Q: The target is a putative PTS system IIA component from Gammaproteobacteria.

Target sequence: MLGWVISCHDDRAQEMLEGLEKKYGPLAQCRAVNFWRGLSVNMLSRMMCDALHATDSGEGVIFLTDISGAAPYRVASLMSHKHSQCEVISVSAIH

Starting minibinder: SLAPFVVAVLAMSGFPVGDEEARARIVEALSRRDLIEFVRRLADAGSPEEADRAIARARRHAERRERRRQ

All structures and outcomes here are computed predictions, and none has been confirmed by experiment.

What does A43Y do in the binder's third helix?

A: Its predicted effect is strongly negative. Ala43 rests against target Val91, and its backbone hydrogen-bonds to target Ser92. With tyrosine there, the binder has no reliable placement, which suggests too little room for a ring.

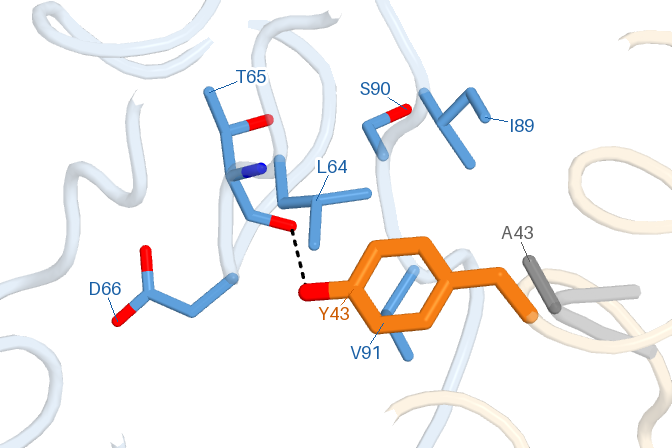
A43Y is shown with target Leu64, Thr65, Asp66 and Ile89 to Val91, with the old side chain gray, the new one orange and target residues blue. These views use one predicted model apiece and draw its polar contacts as dashes; a bond that most other predictions lack is treated as absent in the text.

Q: What about I36F, in the same helix?

A: Predicted affinity is much lower. Binder Ile36 lies against target Ile62 and Glu87, whereas the phenylalanine candidate cannot be positioned with confidence. A rigid ring may fit poorly where a branched aliphatic chain sits.

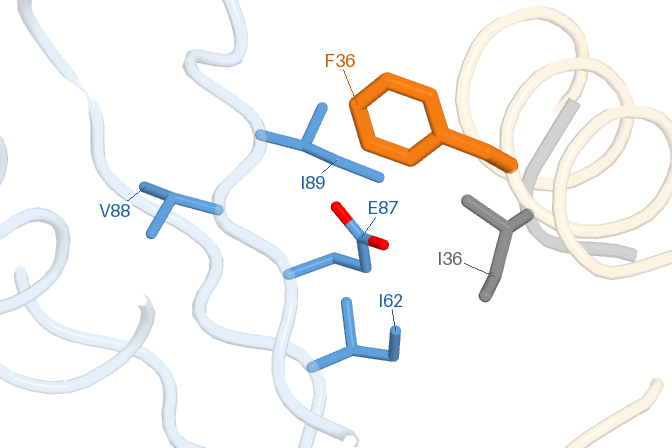
I36F is shown with target Ile62, Glu87, Val88 and Ile89.

Q: How does F15V fare, in the loop after the first helix?

A: The predicted effect is neutral, so the starting sequence remains the working design. Binder Phe15 only grazes target Ala93, and valine has no lasting contact. The first helix gains packing on target Met16, Leu20 and Leu27 and loses some on Trp4, with no net benefit.

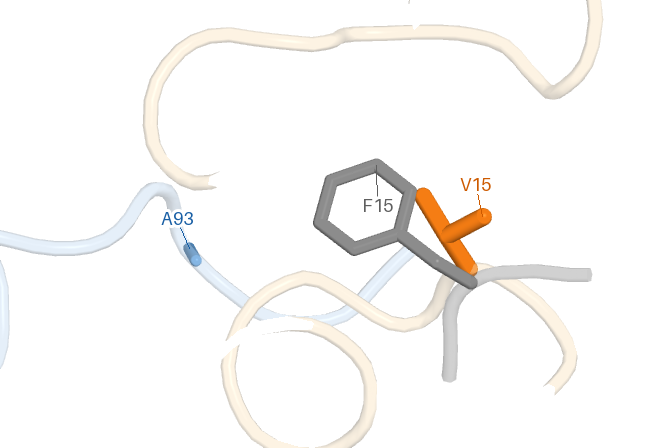
F15V appears beside target Ala93.

Q: And S13K, toward the end of the first helix?

A: Predicted affinity is higher, and S13K enters the working design. Serine merely brushes target Met16, Ala93 and Ile94. Lysine packs against target Val91 and Ile94 and hydrogen-bonds to the backbone of Ser92, probably helped by a long chain that offers both hydrocarbon surface and a donor at its tip. The first helix also gains packing elsewhere, though binder Ala43 loses its own bond to target Ser92.

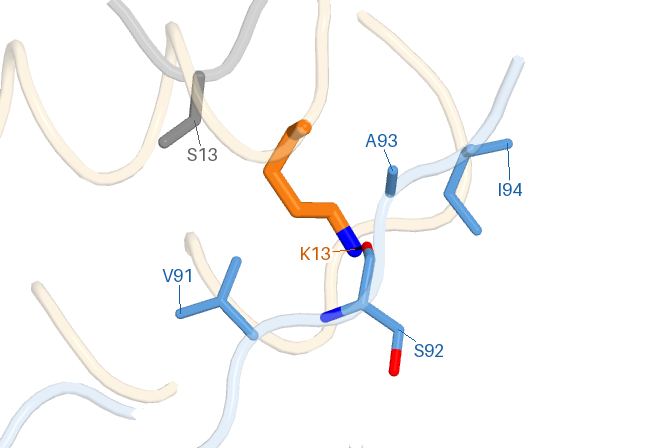
S13K is shown with target Val91 to Ile94, the old binder overlaid on the new pose.

Q: With that in place, what does I36Q do?

A: It has a negative predicted effect. Glutamine keeps isoleucine's contact with target Ile62 but not with Glu87. Nearby, binder Arg40 loses its hydrogen bond to the backbone of target Val88 and its packing on Ile89. A polar side chain seems to support this patch less well.

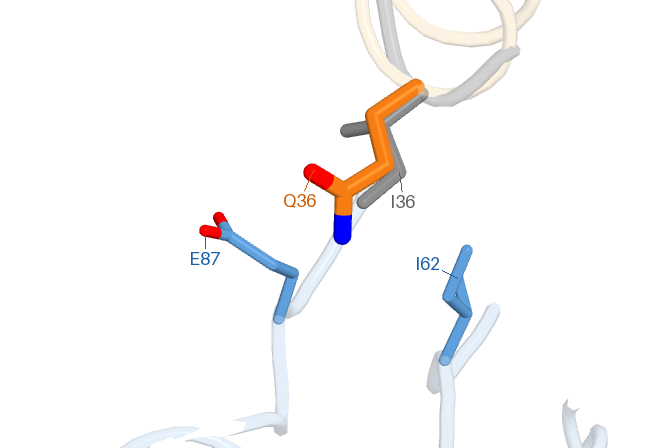
I36Q is drawn with target Ile62 and Glu87.

Q: What happens with A8R, midway along the first helix?

A: Predicted affinity is far lower. Alanine touches target Met16, and arginine reaches Leu20 as well, while binder Phe5 loses contact with target Gln29. The likely cost is putting a large, charged group against a hydrophobic surface.

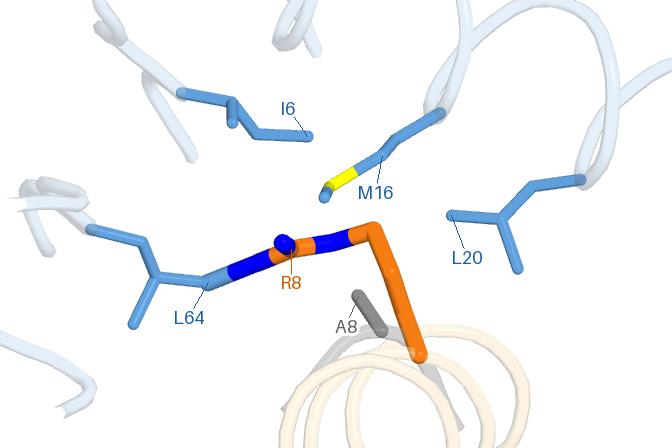
A8R is shown among target Ile6, Met16, Leu20 and Leu64.

Q: How about L2K, at the start of that helix?

A: Predicted affinity is essentially unchanged, and the mutation is not kept. Neither leucine nor lysine holds a stable contact with the target here, so there seems little to lose or gain in the exchange.

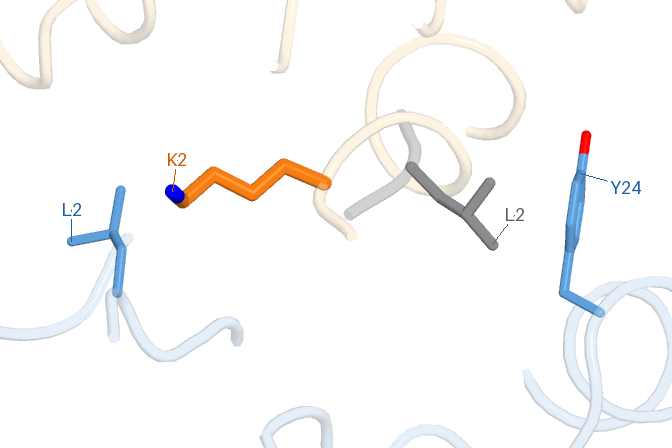
The binder's L2K is shown with target Leu2 and Tyr24.

Q: What does A11L do, also in the first helix?

A: The predicted effect is positive, and A11L joins S13K in the working design. Alanine and leucine both contact target Met16. Leucine may cover the flexible, nonpolar methionine more fully, although the unchanged partner does not itself explain the gain.

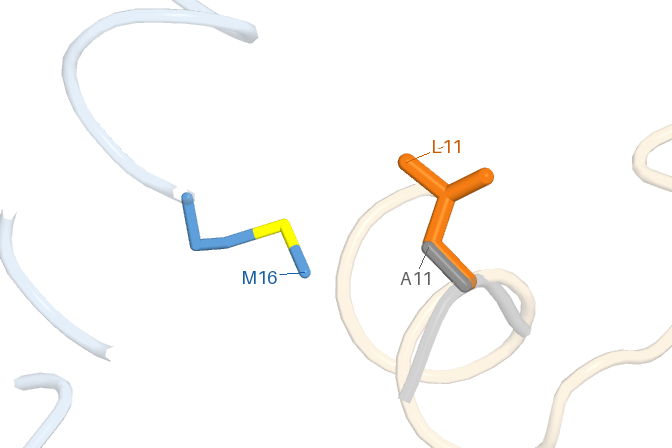
A11L appears next to target Met16.

Q: And S1Q, at the binder's amino terminus?

A: This candidate is level with the working design in predicted affinity, so serine stays. The backbone of binder Ser1 hydrogen-bonds to target Gln29, while glutamine has no persistent contact. That bond appears dispensable, as can happen at a mobile chain end.

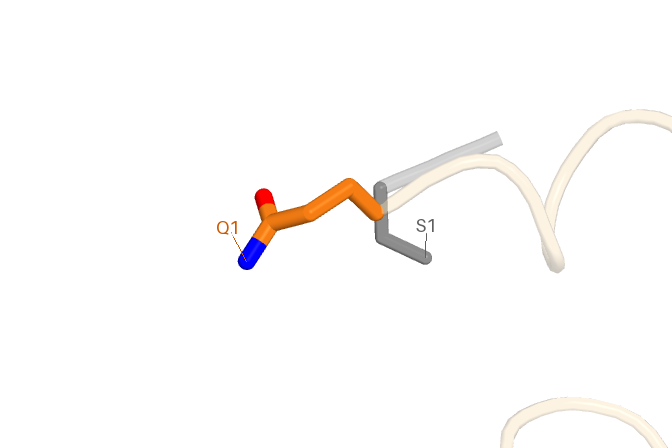
S1Q is shown with no target residue close enough to draw.

Q: Back in the third helix, how does A43I fare?

A: Predicted affinity drops sharply. Alanine sits against target Val91, but isoleucine leaves the complex without a dependable arrangement. As with tyrosine, bulk is the probable trouble, even for a purely hydrophobic side chain.

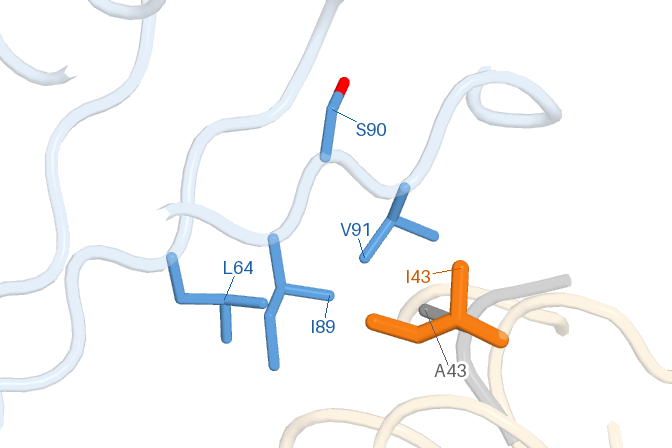
A43I is drawn with target Leu64, Ile89, Ser90 and Val91.

Q: What comes of F5V in the first helix?

A: There is no appreciable predicted effect, and binder Phe5 is retained. Valine still meets target Trp4, while binder Leu2 gains contact with that tryptophan and binder Ile36 with the target's Leu2. These adjustments may compensate for the smaller side chain.

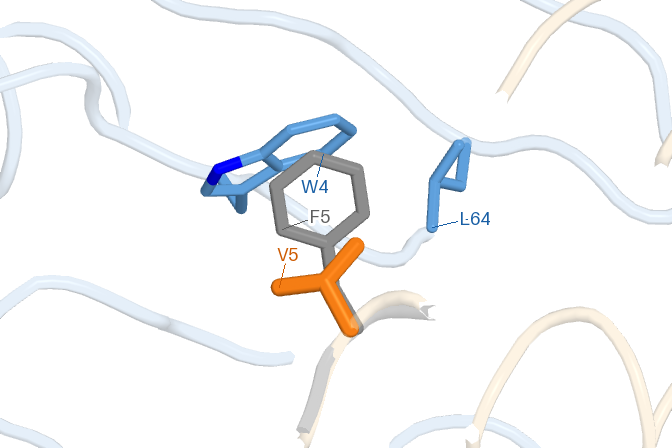
F5V is shown with target Trp4 and Leu64.

Q: What about I36L?

A: Predicted affinity holds steady, and the working design keeps isoleucine. Leucine contacts the same target residues, Ile62 and Glu87, and binder Leu2 picks up target Trp4. Compared with phenylalanine and glutamine, this suggests that size and aliphatic character matter more than where the chain branches.

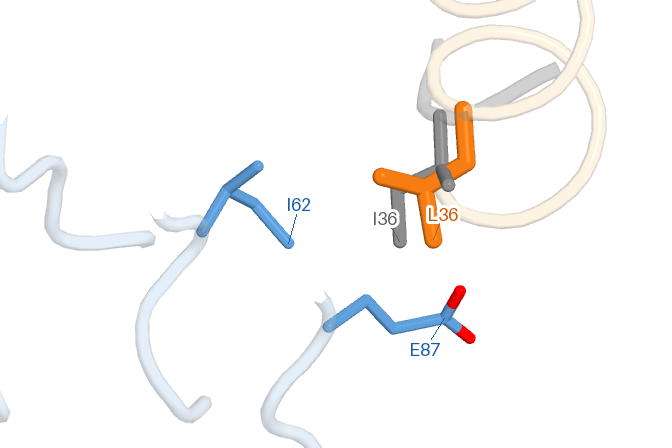
I36L appears with target Ile62 and Glu87.

Q: How does the binder respond to K13P?

A: The predicted effect is large and negative. Lysine's packing on target Val91 and its bond to the Ser92 backbone give way to a glancing contact with Ala93. The binder shifts, and its first helix loses contacts with target Met16, Leu27 and Asp66, although binder Ala43 regains its bond to target Ser92. Proline lacks lysine's reach and probably distorts the helix too.

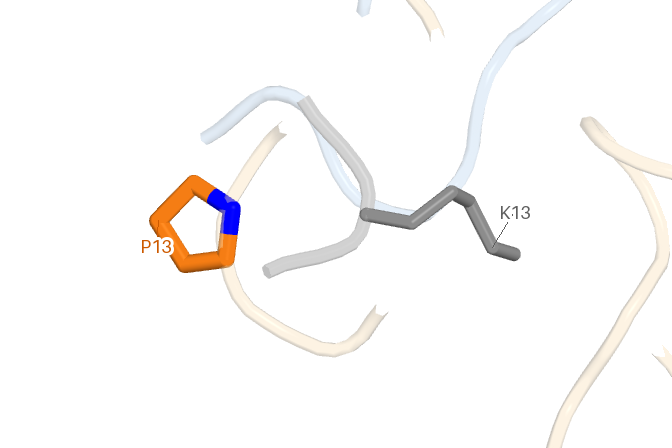
K13P is shown with the old binder overlaid on the new pose and no target residue near enough to draw.

Q: What does F15V do now that the working design carries A11L/S13K?

A: Again the predicted effect is neutral, and the mutation is left out. Either side chain now lies against target Ile94, while binder Ala8 loses contact with target Met16 in the valine candidate. This loop contact does not seem to need a ring.

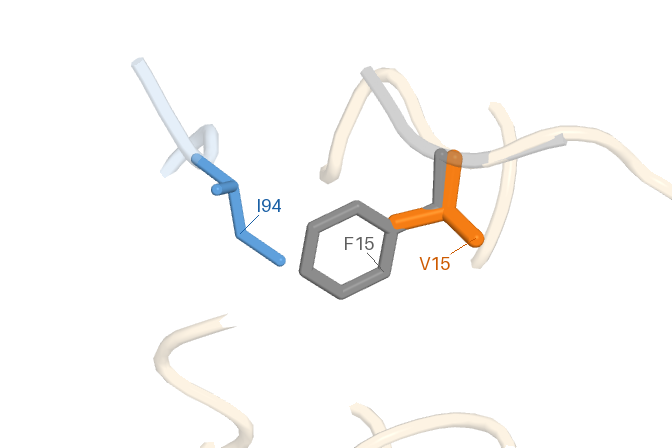
F15V is drawn beside target Ile94.

Q: And I36Y in the third helix?

A: Predicted affinity is lower. Tyrosine keeps contact with target Glu87 but trades Ile62 for Ile89. Binder Arg40 loses its salt bridge to target Glu87, its bond to the Val88 backbone and its packing on Ile89. The ring plausibly crowds out this arginine, one helical turn away.

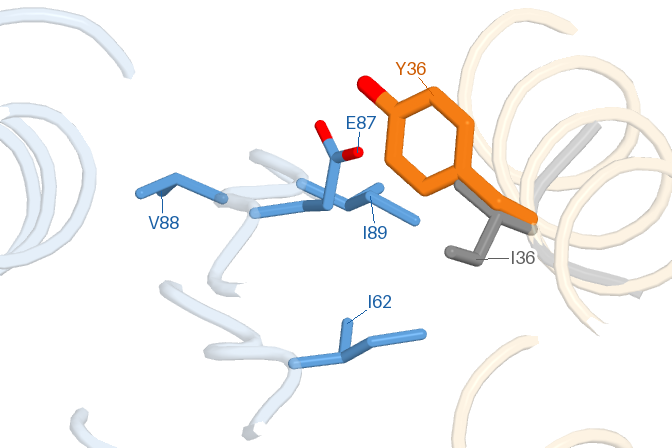
I36Y is shown with target Ile62, Glu87, Val88 and Ile89.

Q: What is the result of L2D?

A: Its predicted effect is positive, so the working design takes it up. Leucine only skims target Leu2, Trp4 and Gln29. Aspartate hydrogen-bonds to target Trp4 and Gln29 and packs against the tryptophan, while binder Phe5 gains target Leu20 and Leu27. A carboxylate can accept hydrogen bonds from indole and amide groups, which may explain why it helps where lysine makes no difference.

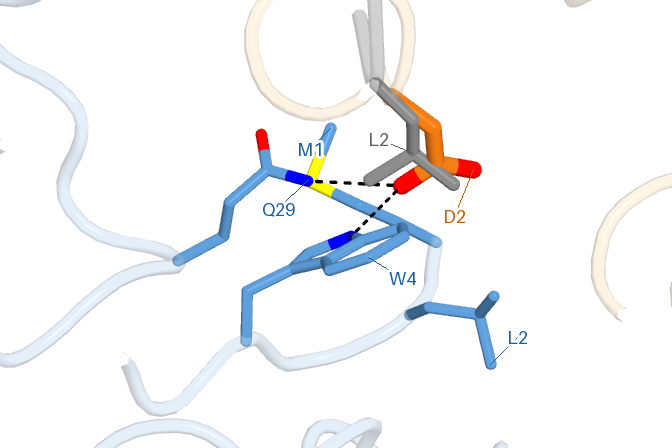
The binder's L2D is shown with target Met1, Leu2, Trp4 and Gln29.

Q: How does A43L compare with that working design?

A: It is much lower in predicted affinity. Leucine keeps alanine's contact with target Val91, but binder Val9, Leu11 and Met12 lose target Val91, Met16 and Asp66, respectively, with Met12 meeting Met16 instead. Extra bulk on the third helix appears to unseat part of the first.

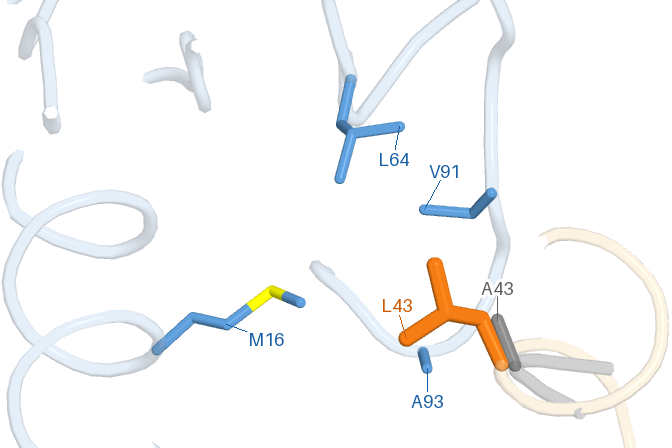
A43L is drawn with target Met16, Leu64, Val91 and Ala93, the old binder overlaid on the new pose.

Q: Which candidate is best overall?

A: The one carrying L2D/A11L/S13K, which has a confidently modelled interface and much higher predicted affinity than the start.

Its sequence: SDAPFVVAVLLMKGFPVGDEEARARIVEALSRRDLIEFVRRLADAGSPEEADRAIARARRHAERRERRRQ

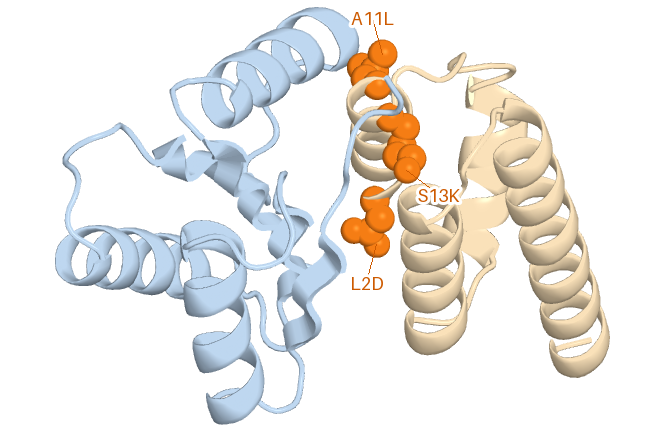
The whole final complex is shown with the target pale blue, the binder pale orange and the side chains of L2D/A11L/S13K as orange spheres.

Q: What does this target want from a binder?

A: The predictions favor a first helix with a nonpolar face and hydrogen bonds near its ends. Binder Asp2 bonds to target Trp4 and Gln29, while binder Lys13 reaches target Val91 and the backbone of Ser92. Between them, binder Pro4, Phe5, Ala8, Val9, Leu11 and Met12 cover a surface that includes target Trp4, Met16, Leu20, Leu27 and Val91, with leucine preferred over alanine at position 11.

On the third helix, they favor isoleucine or leucine at 36, against target Ile62 and Glu87, and a small alanine at 43, against target Val91. Binder Arg40 and Glu20 form salt bridges with target Glu87 and Lys23, respectively, and binder Arg32 bonds to the target backbone, though no mutation tests these residues.

The changes to avoid in the binder are bulk at 43, aromatic rings or glutamine at 36, arginine at 8 and proline at 13. Glutamine at 1 and valine at 5 or 15 are tolerated, but bring no predicted gain.